Side-chain swaps in a minibinder for a THAP4-like beta-barrel

The target was a THAP4-like heme-binding beta-barrel domain-containing protein from an unclassified Acidocella.

Target sequence: MKTIRNKLIYAVALSLLALPADAQDSSLFGIWRGQAMMPGAGGLDVIISIEQIFRPDGHFSSVTQSNYANGPTAGRLIGKLQEQGTYQADPNQGVLSLHVMKHTGSDKTTQPTDEYDHYHFTSPDRFIMQSLDGGPLIAFVRAQQ

Starting binder: MTLFERLKEELEKYGGVIEVEEEDGFVHFEFRDSNGNIHRFEFATPDTDKEVKALLAFLYYVFLRRIFRK

Predicted complex (target, then binder):
């Protein structure tokens, strides 16, 4: 009984931790667009373009698209990833947590995944985002509804 | 070495790779992250070495958001 009881306790605790607070940074509500350029080695740069939508009900959606930035294939698609799920934002720690429940496009993953980003606002209509593990800084600008 | 074989070698450097296969002009890539979750992707097979490197750069960005979280 100890093993079954422990698994149930961990499952319940994990569920509560996965939803510790609603998506509560109202500054994030709305549609945001961001773009970053990454060197692709050999001189062929890559553009990553992101549109993210954060809803007051705690749901998010996003489209991430990557294209060649230069050279004879400039503008040609590398990949397109679409995500939908829930989010939690902690403005005191500047951490955005995404619980991705659905993946489409080049992402064929069928199970939920989690993504974690640092974020901070530079104005009411601009924030900077970066994965907690590093990588490019992506400047997001509020889009019109 | 073919461009697919080079791409496969680079992808296999990521921990937890289960499968890298090419079928009908697409590369199918599957790996297990440190939390045990299975991730699957499908991309058109690159036609040049520069396209291999660009795909790897995009995948590196995708993996930064997933693979390194526990």
């Amino acid at each position: 009984m100890k093993t079954i009881r422990n698994k149930l306790i961990y499952a319940v605790a994990l569920s509560l931790l996965a939803l510790p607070a609603d998506a509560q940074d109202s500054s994030l509500f709305g549609i945001w667009r961001g773009q970053a350029m990454m060197p692709g080695a050999g001189g062929l740069d890559v553009i990553i373009s992101i549109e993210q939508i954060f809803r007051p009900d705690g749901h998010f959606s996003s489209v991430t698209q990557s294209n060649y930035a230069n050279g004879p294939t400039a503008g040609r698609l590398i990949g397109k990833l679409q995500e939908q799920g829930t989010y939690q934002a902690d403005p005191n720690q500047g951490v955005l947590s995404l619980h991705v429940m659905k993946h489409t496009g080049s992402d064929k993953t069928t199970q939920p995944t989690d993504e974690y980003d640092h974020y901070h606002f530079t104005s009411p209509d601009r924030f900077i985002m970066q994965s907690l593990d590093g990588g490019p800084l992506i400047a997001f600008v509020r889009a019109q509804q | 070495m073919t461009l697919f074989e080079r791409l496969k070698e680079e992808l296999e450097k990521y921990g937890g790779v289960i499968e890298v296969e090419e079928e009908d002009g697409f590369v199918h890539f599957e790996f297990r992250d440190s939390n045990g979750n299975i991730h699957r992707f499908e991309f058109a097979t690159p036609d040049t070495d520069k396209e291999v490197k660009a795909l790897l750069a995009f995948l590196y960005y995708v993996f930064l958001r997933r693979i390194f979280r526990k």

All structures here came from modelling, and all binding effects were predicted from those models rather than measured.

We began with L55V+R66E+R69L. In the binder's second helix, L55 grazed target I78 and R66 formed salt bridges with target E83 and D107, while loop residue R69 met target Y116 and D133. The predicted consequence for complex formation was a large loss. No reliable pose emerged. Removing positive charges and putting glutamate beside an acidic patch plausibly hurt.

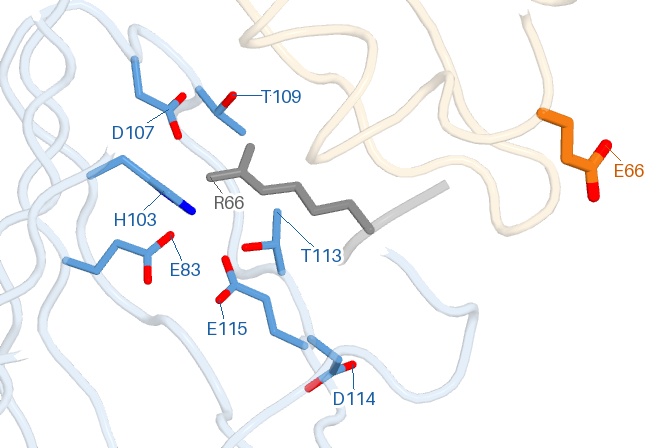
R66E overlaid on the earlier pose near target E83, D107 and E115, with the old side chain gray, the new one orange and target residues blue. These views use one predicted model apiece and draw its polar contacts as dashes; the text goes by what most predictions agree on, which may be fewer bonds.

Next came F26W+D47V+R65K. Binder F26, in the second strand, had no lasting target contact, loop residue D47 paired with target R76, and helical R65 with target E115 and D117. Next to the starting design, this mutant was predicted to bind better, and it became the running best. K65 kept the salt bridges, while W26 and V47 made no stable contact. The contacts did not explain the gain.

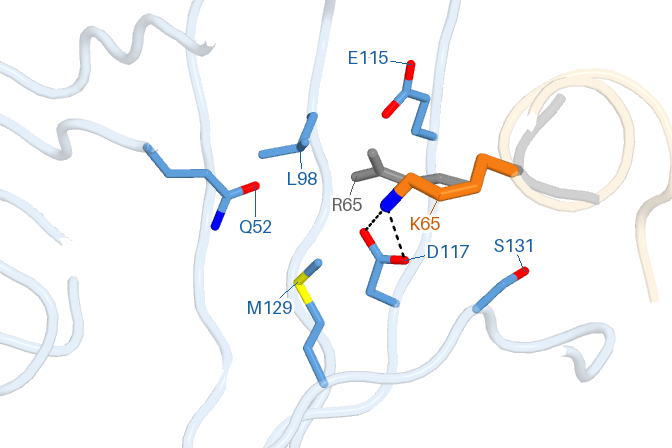
R65K beside target E115 and D117.

In F43L+Y61L+V62G, the binder's third-strand F43 had rested against target G79 and S106, Y61 against target M38, I48, P136 and I138, and V62 against target L81. Introducing these swaps sharply lowered predicted affinity. The model could not place the binder with confidence. All three shrank side chains, and glycine may also have destabilized the helix.

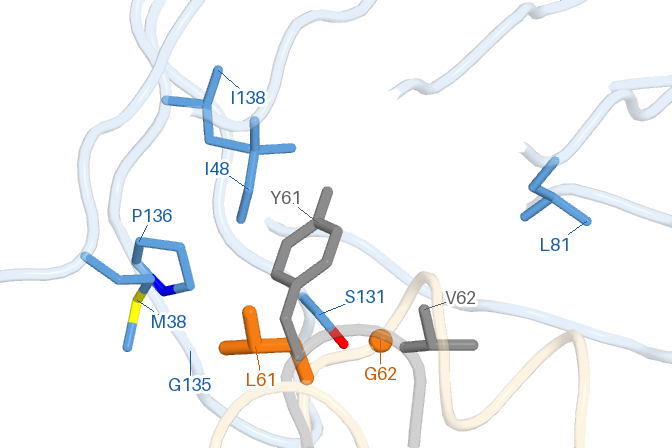
Y61L+V62G near target M38, I48, L81 and P136.

E51Q+K53R+A54F changed the early turns of the second helix. Binder E51 had touched target Y68 and paired with target R76, K53 lay against target A41, and A54 against target L44 and Y68. This mutant was expected to associate far less readily than the running best. Its pose was uncertain. Losing the charge pair or forcing a ring into alanine's space could have been responsible.

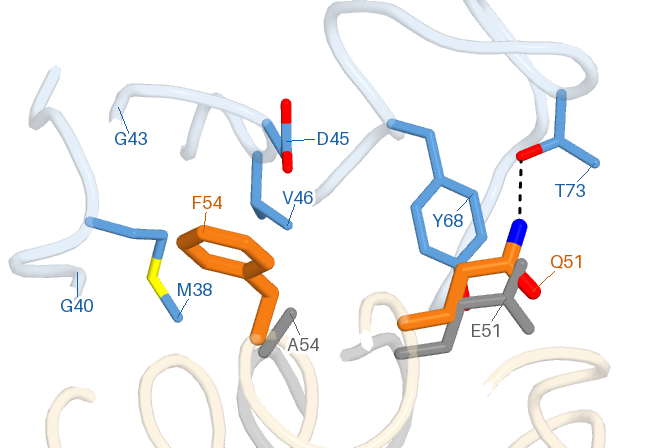
A54F+E51Q near target V46, Y68 and T73.

K50Q+K53L replaced two lysines in that stretch. Binder K50 had hydrogen-bonded to the backbone of target G42 and touched target L44, and K53 lay against target A41. The computed result was a gain in complex formation, so both swaps were carried forward. Q50 stayed against target L44 and L53 against target A41. Uncharged side chains may have suited this largely nonpolar patch better.

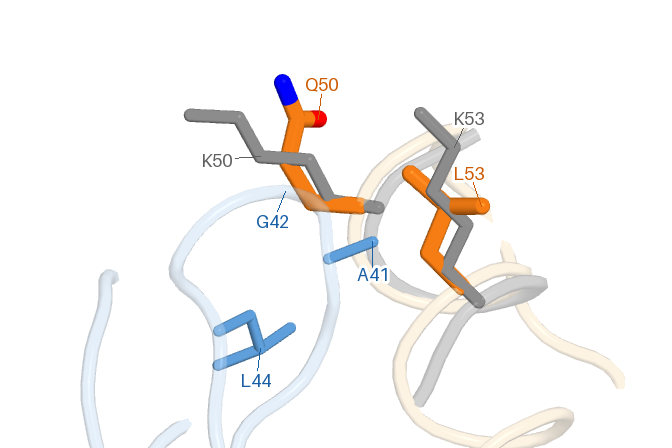
K50Q+K53L beside target A41, G42 and L44.

Then came L53V+A54N+I67L, all helical. Binder L53 had touched target A41, A54 had touched target L44 and Y68, and I67 had no persistent partner. Compared with the running best, the mutant bound worse in the prediction. V53 kept its contact, N54 hydrogen-bonded to the target's A41 backbone and met its V46 and Y68, and binder F58 gained target I78 and G79. Valine and asparagine are poorer helix formers, which may have outweighed these additions.

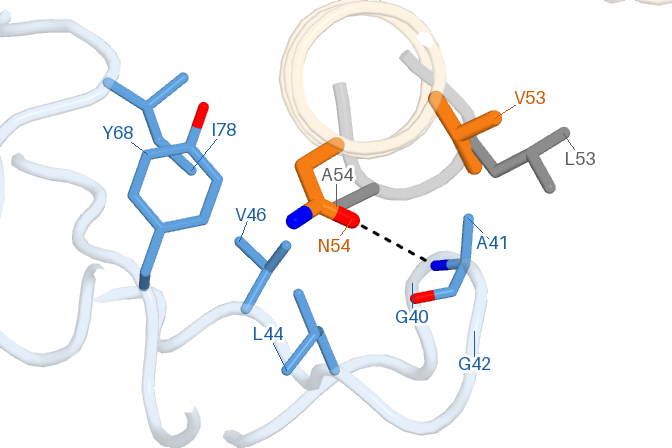
A54N+L53V near target A41, V46 and Y68.

With F41D+R66Y+F68L, the binder's strand residue F41 had lain against target D107, R66 had paired with target E83, D107 and E115, and F68 had brushed target D133. These swaps greatly reduced predicted affinity. No dependable pose remained. An aspartate beside target D107, together with the lost arginine, probably spoiled the charge match.

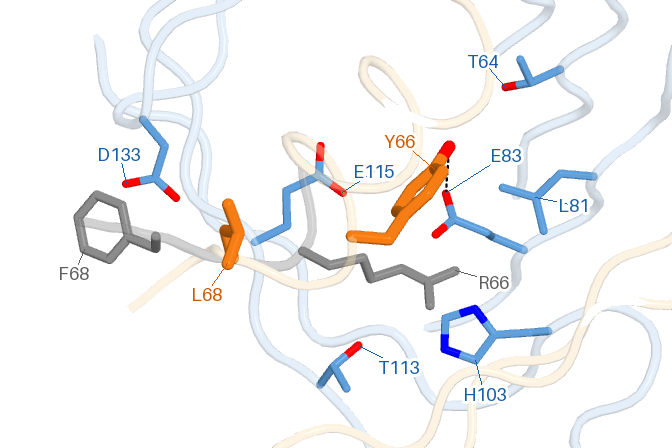
R66Y+F68L near target E83, E115 and D133.

In V17L+L59I+Y61Q, neither the binder's loop residue V17 nor its helical L59 had a steady partner, whereas Y61 touched target M38, I48, P136 and I138. The mutant was predicted to associate more readily and became the running best. Q61 kept only target M38, L17 and I59 stayed out of contact, and the pose shifted. Binder A44, V47 and E51 gained target I78, R76 and T73, respectively, while binder R40, F43 and F58 lost target T109, G79 and L81. Removing the ring may have let the binder settle differently, though no swap was tested alone.

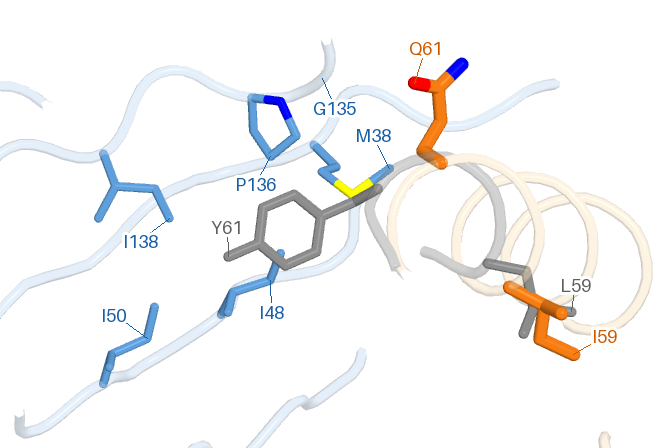
Y61Q+L59I near target M38, I48 and P136.

R40M+E51D+K65L followed. Binder R40 had paired backbone to backbone with target K108, E51 had met target L44, Y68, T73 and R76, and K65 had hydrogen-bonded to the target's D133 backbone. The modelled effect on complex formation was a heavy loss. The binder's placement became unclear. Aspartate may have been too short for target T73 and R76, and leucine could not donate lysine's side-chain hydrogen bond.

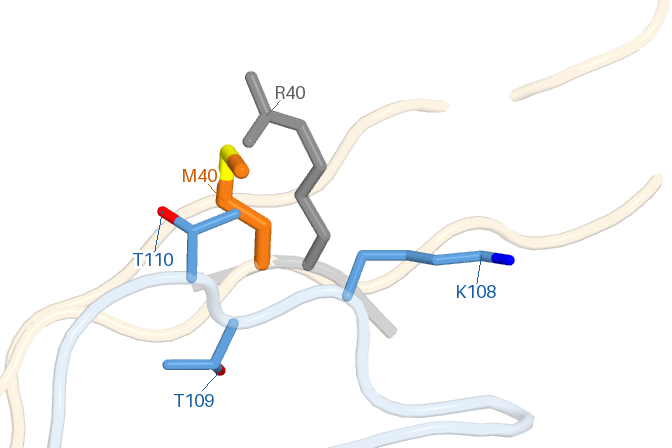
R40M beside target K108, T109 and T110.

For E42D+F58A+F63Y, the binder's strand residue E42 had bonded to target S106 and formed a salt bridge with target K108. Helical F58 had sat among target M38, V46, I48, S66 and I78, and F63 against target L81 and D107. Against the running best, predicted binding was far worse. No trustworthy pose was found. Alanine probably left a hollow in the hydrophobic patch, and the shorter acid may have added to the damage.

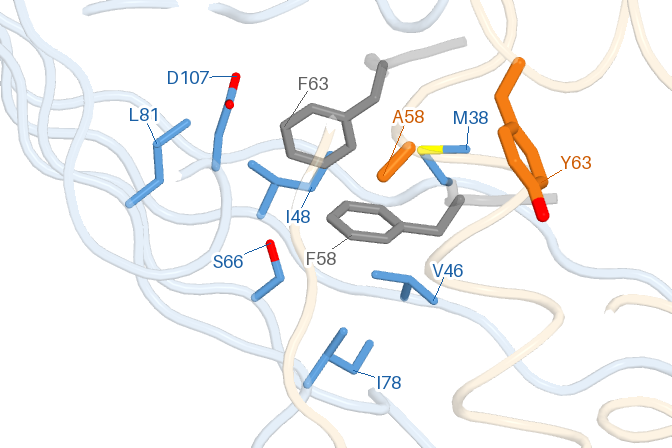
F58A+F63Y overlaid on the earlier pose near target M38, I48, I78 and L81.

In F43Y+Q50K+E51D, binder F43 had touched target I78 and S106, Q50 had met target L44 and the backbone of G42, and E51 had engaged target T73 and R76. Introducing the swaps cut the expected affinity steeply. The pose was unresolved. Lysine had been workable at position 50 before, so the added hydroxyl and the shortened acid were likelier causes.

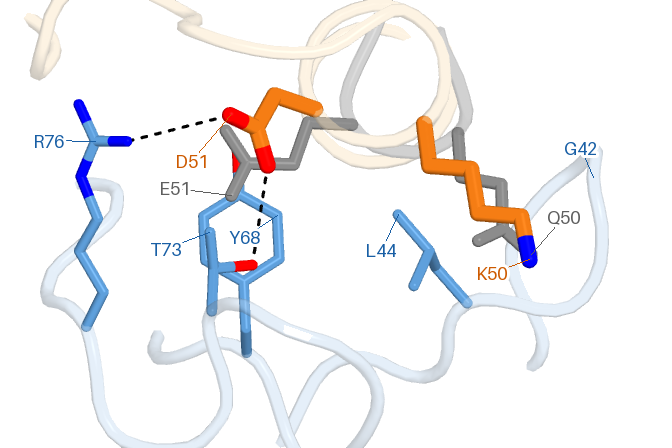
E51D+Q50K near target G42, T73 and R76.

F41I+F43L altered the third strand, where binder F41 had lain against target D107 and F43 against target I78 and S106. The mutant was computed to associate much less readily than the running best. It found no convincing pose. Both replacements were still hydrophobic, suggesting that aromatic size or shape mattered at one or both positions.

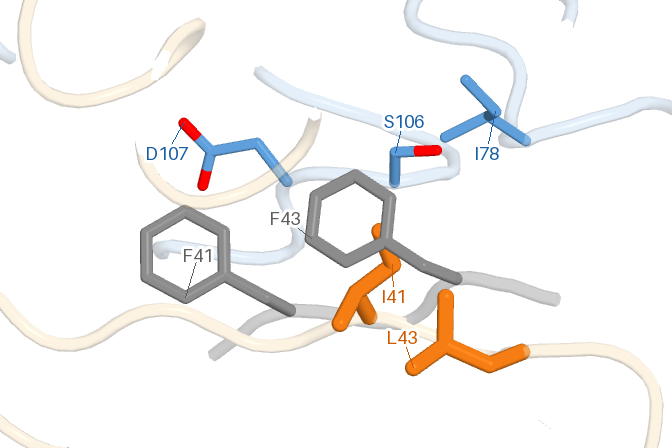
F41I+F43L overlaid on the earlier pose beside target I78, S106 and D107.

Next was A44L+L53F. Binder A44, in the same strand, had paired backbones with target I78, and helical L53 had touched target A41. The prediction showed essentially no difference in complex formation, and the running best stayed. L44 of the binder kept the backbone pairing and reached target L77, while F53 only skimmed target A41. Both sites apparently tolerated bulk without profiting from it.

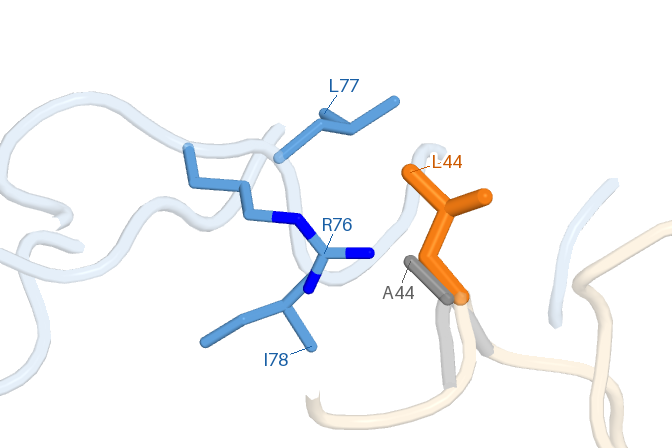
A44L beside target R76, L77 and I78.

In P46M+R66N, the binder's loop residue P46 had grazed target R76, and R66 had formed a salt bridge with target E115. Beside the running best, this mutant was predicted to bind far worse. Its position could not be pinned down. Asparagine lacked arginine's reach and charge, and losing proline may have loosened the loop.

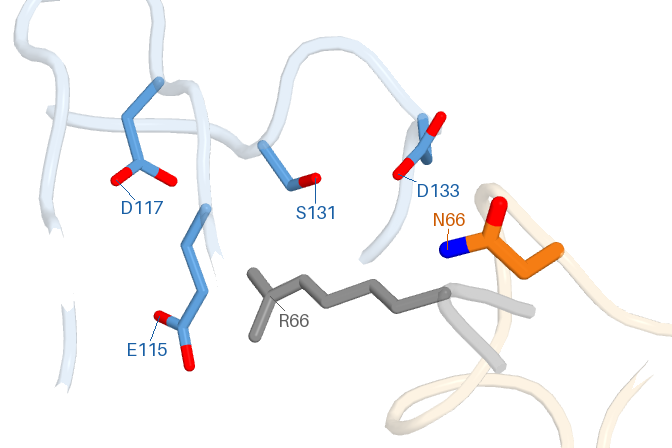
R66N overlaid on the earlier pose near target E115, D117 and D133.

With F4A+V62M, binder F4 in the first helix had no regular target contact, and V62 in the second only just reached target M38 and I48. The swaps raised predicted affinity and were kept. M62 nestled against target M38, I48 and P136, and A4 stayed out of contact. Binder R40 regained its backbone bond to target T109, while F58 lost target I48. The longer methionine probably filled the nonpolar patch better, though F4A may have contributed.

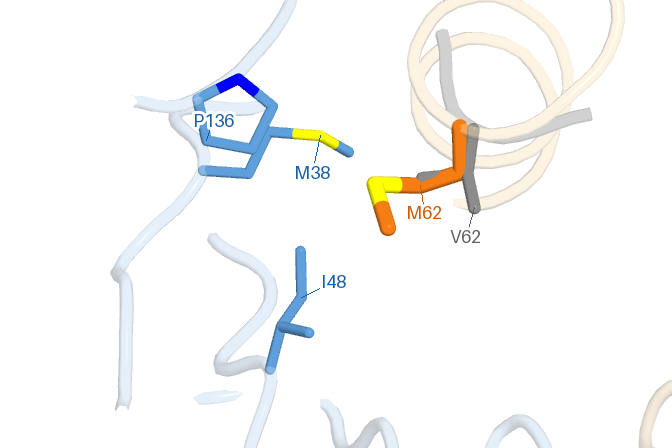
V62M among target M38, I48 and P136.

Q50T+F58I+K65R came next. Binder Q50 had met target G42 and L44, F58 had touched target M38, S66 and I78, and K65 had skirted target D133 through G135. The mutant was expected to associate far less readily than the running best. T50 lost the hydrogen bond to target G42, I58 traded target S66 for V46, and R65 touched target G134. Binder R66 gained a salt bridge to target E115, but V47 lost target R76 and M62 lost target P136. Two beta-branched residues may have suited the helix and its packing poorly.

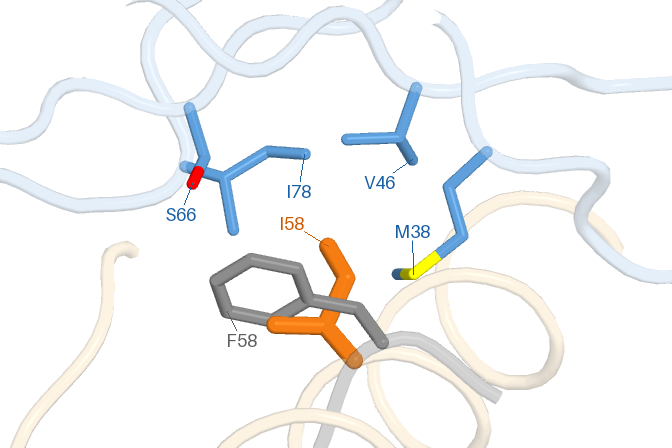
F58I among target M38, V46, S66 and I78.

In R40H+E51M+R66H, binder R40 had paired backbones with target K108 and T109, E51 had bonded to target T73 and R76, and R66 had leaned on target E115. Complex formation suffered a large predicted loss. H40 kept only target K108, H66 turned to target D133, and M51 touched target L44, Y68 and T73 without glutamate's polar bonds. Binder H39 picked up target T109, while I38 lost target Q111. The missing salt bridge and weaker strand pairing were plausible causes.

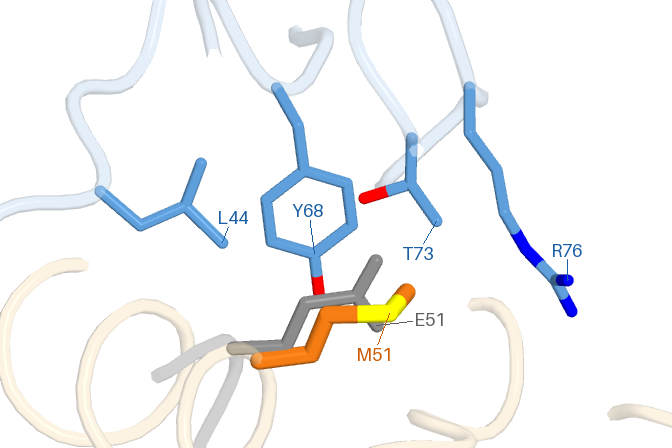
E51M near target L44, Y68, T73 and R76.

For E51K+F58T+K65L, binder E51 had paired with target R76, F58 had rested on target M38, S66 and I78, and K65 had brushed the target's D133 loop. Relative to the running best, modelled binding was much worse. No firm pose appeared. Lysine would be expected to repel target R76, and threonine to cover little of the hydrophobic patch.

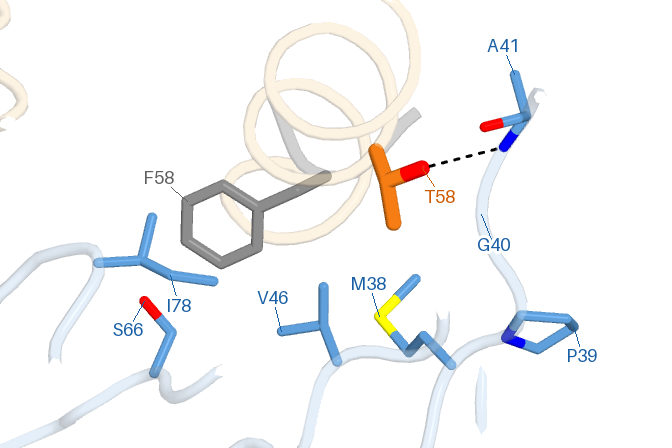
F58T near target M38, V46, S66 and I78.

In F63Y+F68L, the binder's helical F63 had touched target L81, and F68 had no consistent partner. Introducing the pair left predicted affinity about the same, and it was not adopted. Y63 still met target L81, and L68 stayed out of contact. This suggested that their companion swaps had driven the earlier losses, although the background had since changed.

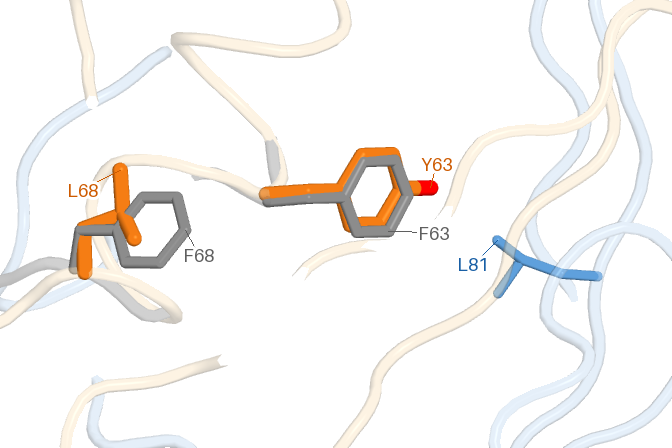
F63Y+F68L with target L81.

The overall best carried F4A+V17L+F26W+D47V+K50Q+K53L+L59I+Y61Q+V62M+R65K. It had a confidently modelled interface and was predicted to bind far better than the start.

Final binder: MTLAERLKEELEKYGGLIEVEEEDGWVHFEFRDSNGNIHRFEFATPVTDQEVLALLAFIYQMFLKRIFRK

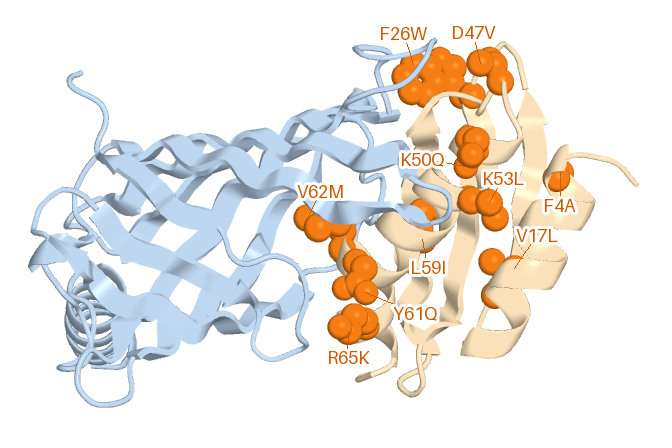
The final complex, with the target pale blue, the binder pale orange and side chains differing from the start as orange spheres.

So what did this target want? The predictions favored a binder strand whose backbone paired with target K108, T109, S106 and I78 through R40, E42 and A44, with phenylalanines at 41 and 43. On the binder's helix, they favored F58 and a long, nonpolar M62 over the patch around target M38, I48, I78 and P136, with glutamine at 61 and an aromatic at 63 against target L81. Uncharged Q50 and L53 and a small A54 suited the region around target A41, L44 and Y68.

The predictions also favored binder E51 facing target T73 and R76, and arginines at 66 and 69 near target E115 and D133. Every mutant replacing binder F43, E51, F58 or R66 fared far worse, though always with other swaps present. The changes to avoid, on this evidence, were shrinking the central aromatics, shortening or neutralizing E51, enlarging A54, and bringing acids toward the target's acidic patch.